Side-chain replacements in a minibinder against a pancreatic alpha-amylase-like protein

The starting design, a 69-residue minibinder, had no reliably modelled position on its target, a pancreatic alpha-amylase-like protein from Amniota, possibly a single domain of it. All structures and binding effects described here were computed, not measured.

Target sequence: MGARGNKDSNIVIDLGGEPITGSQYYGNGRVTEFKYGTKLGTVIHKWNGEKMAYLKNWGEGWGFAPSDRALVFVDNHDNQRGHGAGGASILTFWDARLYKMAVGFMLAHPYGFTRVMSSYRWTRNFVNGQDANDWIGPPSNSDGSTKSVTINADTTCGNDWVCEHRWRQIRNMVIFRNVADGQPFSNWWDNGSNQVAFGRGNKGFIVFNNDDCTPT

Starting binder: MNLKDGNAFVAAAFRNSKNDYEIADAKIVKEGEKNILKGYYFDEDDDEYKLAYELEVIYKDGKWYFKLK

Co-folded model of the target and the binder:
């Protein structure tokens, strides 16, 4: 599935394992909003007293670049490895439950042009808070070439490819964003904590519950 | 009521829980006089969609209101 509804203006799926920095692609007047993933990750982690209710004015209200110029992502190749000032705040496929929520919020909210990471696994080895294996490249054959992305019978990817874009929740939120394209952020509700909801005009509605209380 | 049919209206739900919520075919159904948004999650242990979330949806004065069922 992956890249269905990946319009140039709003959603990009990064299907490679190659390092790509957003700043390398912004010569057309768009800018990487690096605070996006850090701030969203902090909110979803509930660190520093942050709560999802505070996301009511997400976007420019948080000091971000204008929406029509902002390239945004929850994580990218470099920051999922802990590089940069917001290292631990960045949610990645290693934090699957919260990562799905963060990507879901990003794709549901109209702000920015979104990029969804498609990663490969590596063995992490933390030494003094830094991953000593952050140099490990994509899965490779014995001749040094990059391994193909394979699809298992259960629809997961093989050869250590994560394929977050194939995760049901992320794939469905790509569909959500495409259906809601052009519709306003509307009808915000929150409980003053980590339960929030909002609509996209008359095309979409989403709720999040990140309070600690319970599985139900 | 300004609600669309289920095929033209998408809904999603996310919870920080063991069973992530997702809505691929979210539908608004009429139960008595109420419009109910039903959200489902996929239970990977049972390999099936299960009902996760029901919410009454009220459209009034150009705005949507919701409350827990």
């Amino acid at each position: 599935m992956g890249a269905r509804g990946n319009k140039d203006s709003n959603i990009v799926i990064d299907l490679g394992g190659e390092p790509i920095t957003g700043s390398q692609y912004y010569g057309n007047g768009r800018v990487t909003e690096f605070k996006y993933g850090t701030k969203l990750g902090t909110v979803i982690h509930k660190w520093n007293g942050e709560k999802m209710a505070y996301l009511k004015n997400w976007g420019e209200g948080w000091g971000f670049a204008p929406s029509d110029r902002a390239l945004v992502f929850v994580d990218n190749h470099d920051n999922q490895r802990g590089h940069g000032a917001g290292g631990a705040s960045i949610l990645t496929f290693w934090d699957a439950r919260l990562y799905k929520m963060a990507v879901g919020f990003m794709l549901a909210h109209p702000y920015g042009f979104t990029r969804v990471m498609s990663s490969y696994r590596w063995t992490r080895n933390f030494v003094n808070g830094q991953d000593a294996n952050d140099w490990i490249g994509p899965p490779s054959n014995s001749d040094g070439s990059t391994k193909s992305v394979t699809i298992n019978a259960d629809t997961t990817c093989g050869n250590d490819w994560v394929c977050e874009h194939r995760w049901r929740q992320i794939r469905n939120m790509v569909i959500f964003r495409n259906v809601a394209d052009g519709q306003p952020f509307s009808n915000w509700w929150d409980n003053g904590s980590n339960q929030v909801a909002f609509g996209r005009g008359n095309k979409g509605f989403i709720v999040f519950n990140n309070d600690d209380c319970t599985p139900t | 009521m300004n609600l669309k049919d289920g095929n033209a209206f998408v809904a999603a739900a996310f919870r920080n829980s063991k069973n992530d919520y997702e809505i691929a075919d979210a539908k608004i159904v009429k139960e008595g006089e109420k419009n109910i948004l039903k959200g489902y999650y996929f239970d990977e242990d049972d390999d099936e969609y299960k009902l996760a979330y029901e919410l009454e949806v009220i459209y009034k004065d150009g705005k949507w209101y919701f409350k827990l069922k």

Each variant was built from, and compared with, the best design so far, called the template. All replacements were in the binder.

Variant 1 combined N7->L, Y21->K and E22->D and was predicted to stabilize the complex greatly. The binder now took a defined position. Its loop residue D22 lay against target R97, formed salt bridges with target R97 and K100, and hydrogen-bonded to target Q169. The backbone of binder K21 also bonded to R97, while binder L7 made no lasting contact. A short acidic side chain plausibly suited this basic patch, although no replacement was tested alone. This variant became the template.

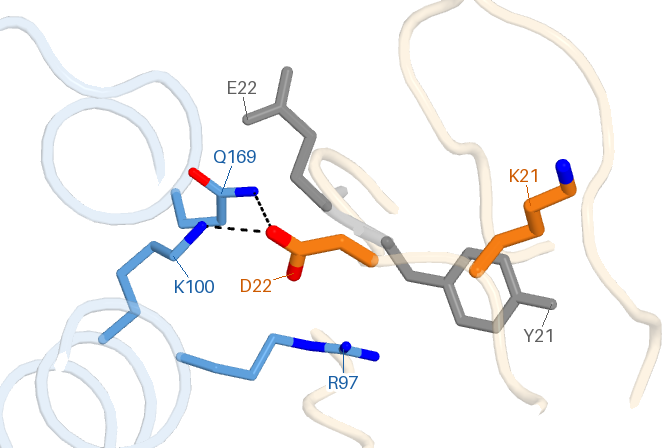
E22->D and Y21->K near target R97, K100 and Q169, with the earlier binder overlaid on the new pose; old side chains are gray, new ones orange and target residues blue. Only one of the repeated predictions is pictured each time, with dashes for its possible hydrogen bonds; the text counts only contacts that most of the models share.

Variant 2, with N16->Y, N35->Y and K63->E, was computed to be strongly unfavorable. Binder N16 had made a backbone hydrogen bond with target N209 and had also bonded to target N210, whereas tyrosine held neither. The binder shifted, and its R15 and K21 lost their backbone bonds to target R97. The other replaced positions had no persistent contact before or after, so the loss of the small polar loop residue was the likeliest cause.

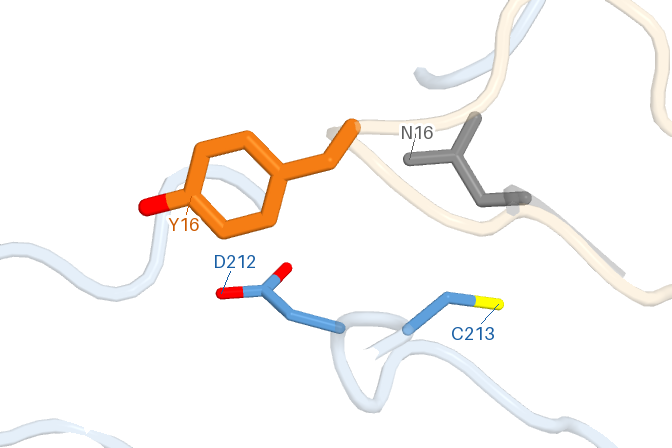
N16->Y near target D212 and C213, with the earlier binder overlaid on the new pose.

In variant 3, S17->A, I28->K and L68->V were predicted to destabilize the complex severely, leaving the binder without a dependable position. Binder I28 had rested on target F205 and binder L68 on target P215, while S17 had only grazed the target. A charge beside the aromatic ring of F205 may have been costly.

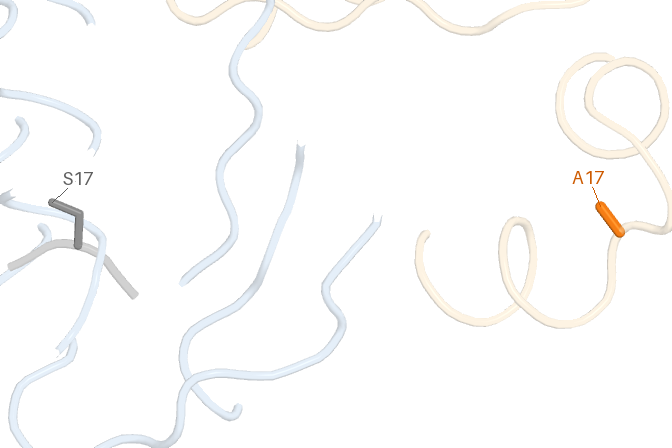
S17->A, with the earlier binder overlaid on the new pose and no target residue near enough to draw.

Variant 4 carried V10->S, N16->M and L37->V, a set computed to be highly unfavorable. No clear binding mode remained. In the template, V10 of the binder's first strand had paired its backbone with target K203 and F205 and set its side chain against target F176 and V179. Binder L37 had covered F205. Serine and valine probably weakened this nonpolar packing, and methionine lacked the hydrogen-bonding amide of binder N16.

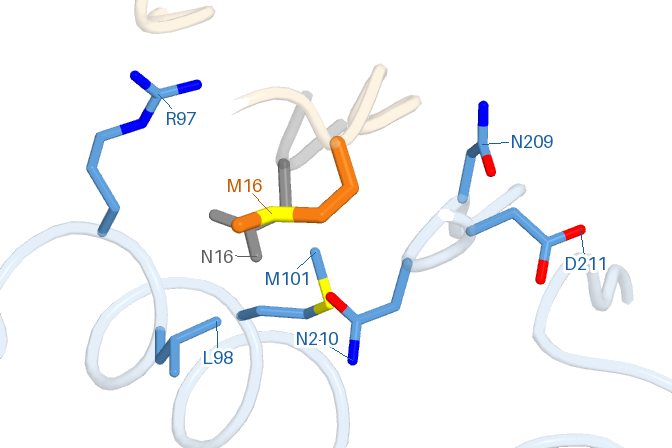
N16->M among target R97, M101, N209 and N210.

F9->Q, A24->L and E44->L, in variant 5, were predicted to destabilize the complex greatly, and the binder's placement became uncertain. Binder F9 had lain along target residues N202 to F205. Binder A24 had sat against target R168, with which binder E44 formed a salt bridge. Leucine could not keep that charge pair and may have been too bulky in place of alanine.

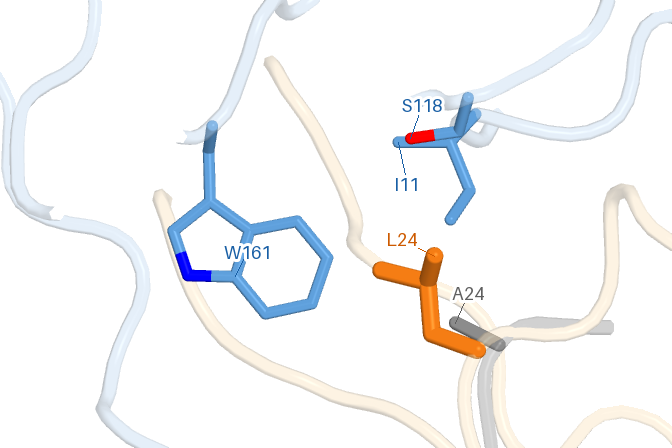
A24->L near target I11, S118 and W161, with the earlier binder overlaid on the new pose.

Variant 6 introduced A13->V, F14->W and W64->Q and was computed to be very unfavorable, with no reliable docking. Binder F14 had occupied a pocket that included target M101, G104, M173, I206 and F208, where tryptophan may not have fitted. Glutamine removed the large ring that binder W64 had laid against target N187, W189 and F205. Binder A13 had only brushed target V207.

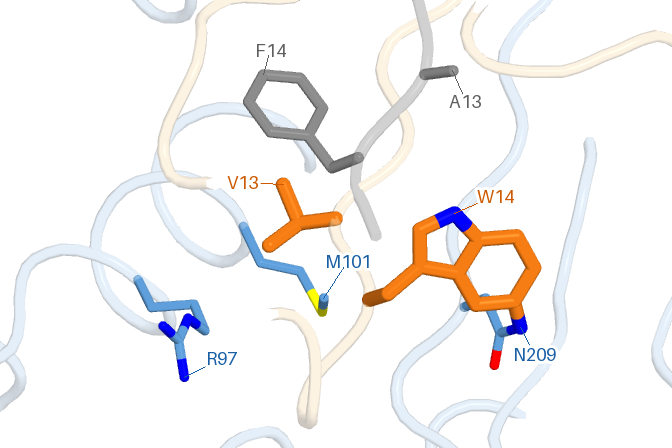
F14->W and A13->V near target R97, M101 and N209, with the earlier binder overlaid on the new pose.

For variant 7, D22->Q, F42->Q and Y53->V were predicted to destabilize the complex sharply. The binder no longer settled in a trustworthy position. Neutral glutamine could not reproduce the salt bridges from binder D22 to target R97 and K100, a likely contributor. The binder also gave up the ring of F42, which had leaned on target R168, and that of Y53, which had lightly touched target V207.

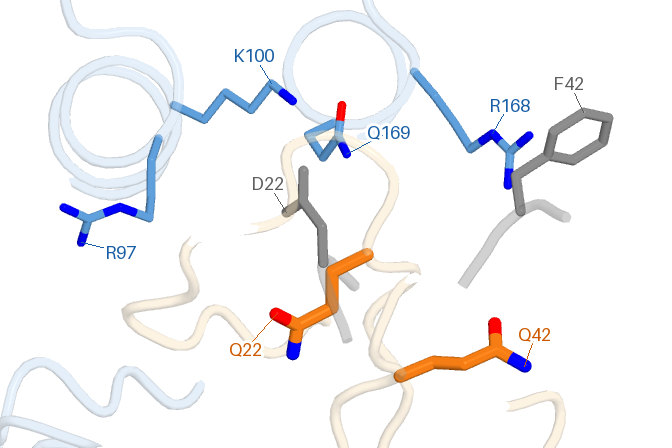
D22->Q and F42->Q with target R97, K100, R168 and Q169.

Variant 8, comprising R15->S, D22->S and E44->S, was computed to be strongly unfavorable and gave no well-defined complex. Binder R15 had hydrogen-bonded to the backbone of target T216, and the two acids had paired with target R97, K100 and R168. Serine, short and uncharged, probably could not stand in at these sites.

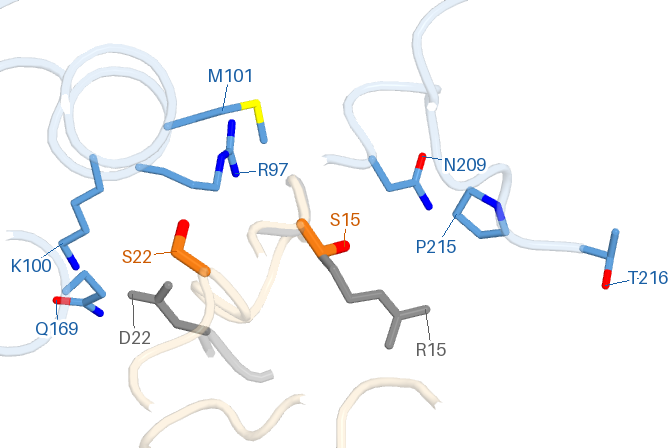
D22->S and R15->S with target R97, K100, Q169 and T216.

With A8->Y, F9->H and I23->T, variant 9 was predicted to destabilize the complex severely, and its geometry was unresolved. Binder A8 had skimmed target V179 and K203, and the backbone of binder I23 had bonded to target Q169. Threonine could in principle keep that bond, so crowding by tyrosine or the more polar ring at binder position 9 may have mattered.

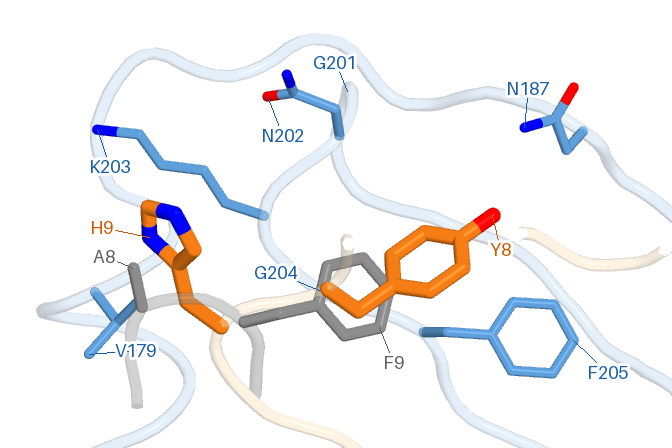
F9->H and A8->Y beside target V179 and residues G201 to F205.

Variant 10 brought together I23->P, I28->V and F66->I, which were computed to be highly unfavorable. The binder could not be placed with confidence. Proline has no backbone amide hydrogen and may have distorted the loop facing target Q169. The other replacements shrank the nonpolar surface offered to the target, where binder I28 had met F205 and binder F66 had met W189, A197 and F205.

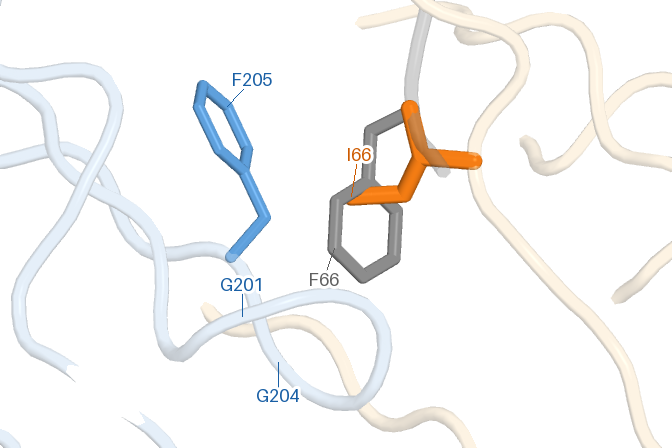
F66->I near target G201, G204 and F205, with the earlier binder overlaid on the new pose.

In variant 11, D5->S, D25->E and I58->E were predicted to stabilize the complex. Binder positions 5 and 58 had no lasting target contact in either form, and E25, like D25, only grazed target N172, so the local contacts did not explain the gain. Elsewhere, binder L55 came to rest on target V207, and binder K63 and the backbone of W64 engaged target N187. Binder F9, I28 and Y59 lost contacts with target N202, F205 and N187, respectively. This variant became the template.

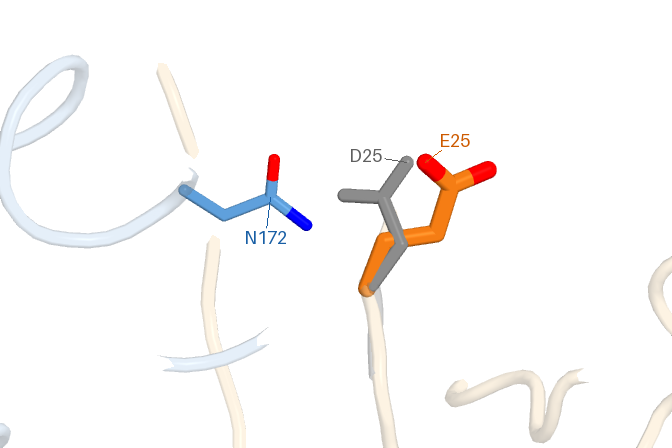
D25->E beside target N172.

Variant 12 contained A11->F, Y65->K and F66->Y and was computed to be very unfavorable, with no credible binding mode. Binder A11 had lightly touched target F176 and F205, perhaps leaving too little room for phenylalanine. Binder Y65 had lain against target N187 and binder F66 against target W189, contacts that a new charge and an added hydroxyl could have disturbed.

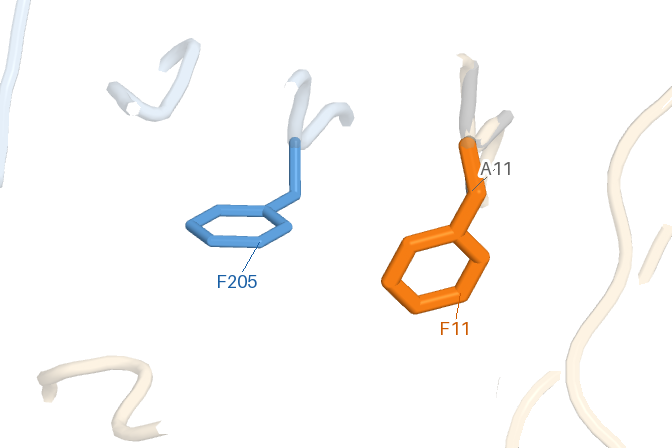
A11->F beside target F205.

A8->I, F9->K and E44->D made up variant 13, which was predicted to destabilize the complex, although the binder stayed docked. Binder I8 pressed on target N202, K203 and G204, where alanine had made only glancing contact. Binder K9 met target V179 and paired its backbone with target K203, but lacked the contacts of F9 with target G204 and F205. Binder D44 kept the salt bridge to target R168. Binder I28 and F66 regained some packing, while binder A12 parted from target F176. The lost nonpolar contacts may have outweighed the new ones.

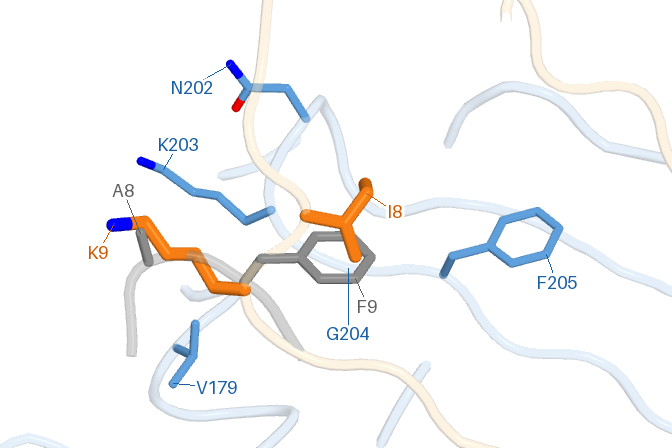
F9->K and A8->I with target V179 and residues N202 to F205.

Variant 14, bearing A8->R, K18->G and Y53->T, was computed to be strongly unfavorable and had no dependable placement. Arginine put a long, positive side chain where alanine had skimmed target V179 and K203, and threonine removed the ring that binder Y53 had rested on target V207. Binder K18 had made no steady contact, though glycine may have loosened its loop.

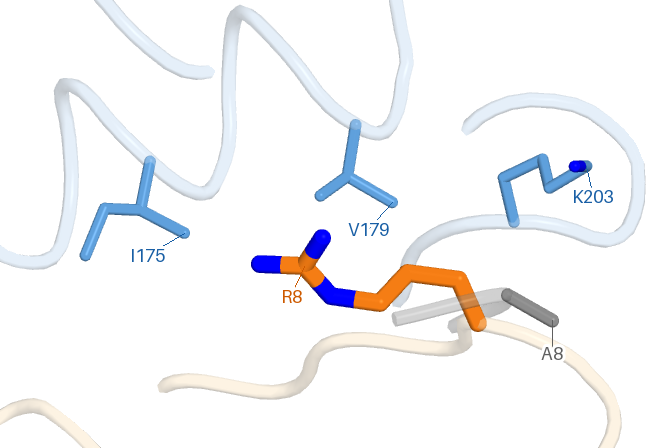
A8->R near target I175, V179 and K203.

In variant 15, A12->Q, L37->S and E44->F were predicted to destabilize the complex greatly, and no reliable arrangement emerged. Binder A12 had fitted against target F176 and I206 within the paired strand, probably too tight a space for glutamine. Serine removed the nonpolar cover that binder L37 gave target F205 and V207, and phenylalanine could not form a salt bridge with target R168.

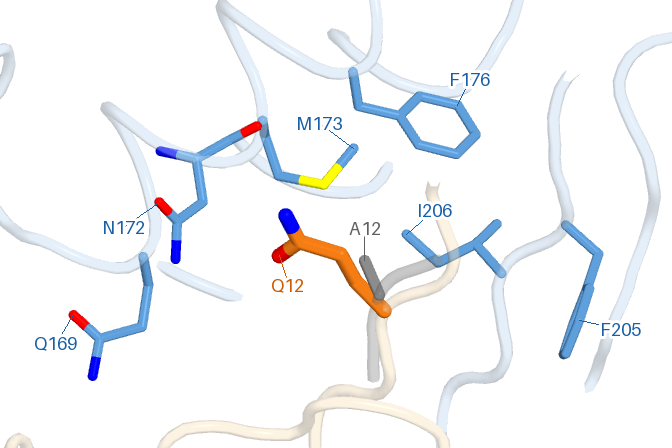
A12->Q among target N172, M173, F176 and I206.

The best design overall was variant 11, which carried N7->L, Y21->K and E22->D together with D5->S, D25->E and I58->E. It was computed to be far more favorable than the start, with a confidently predicted interface.

Final binder: MNLKSGLAFVAAAFRNSKNDKDIAEAKIVKEGEKNILKGYYFDEDDDEYKLAYELEVEYKDGKWYFKLK

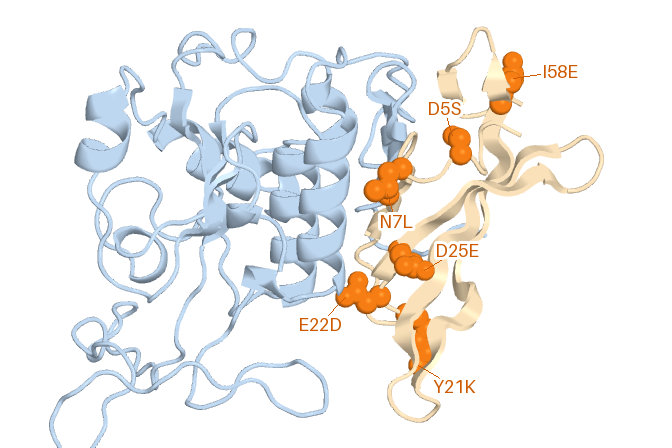
The whole final complex, with the target pale blue, the binder pale orange and side chains that differ from the start as orange spheres.

The predictions favored a binder whose first strand and following loop paired, backbone to backbone, with target K203, F205, V207 and N209. Along that stretch the binder placed compact V10 and A12 against target F176, F14 in the pocket by target M101 and M173, and polar N16 at target N210. Nonpolar and aromatic binder residues, including F9, L37, Y53, W64 and F66, covered target F205, V207 and W189. Acids met the basic patches, with binder D22 at target R97 and K100 and binder E44 at target R168. Because replacements always came in groups, each single preference remained an inference. Taken together, the predictions argued against neutralizing those acids, enlarging side chains on the paired strand, or making the nonpolar face smaller or more polar.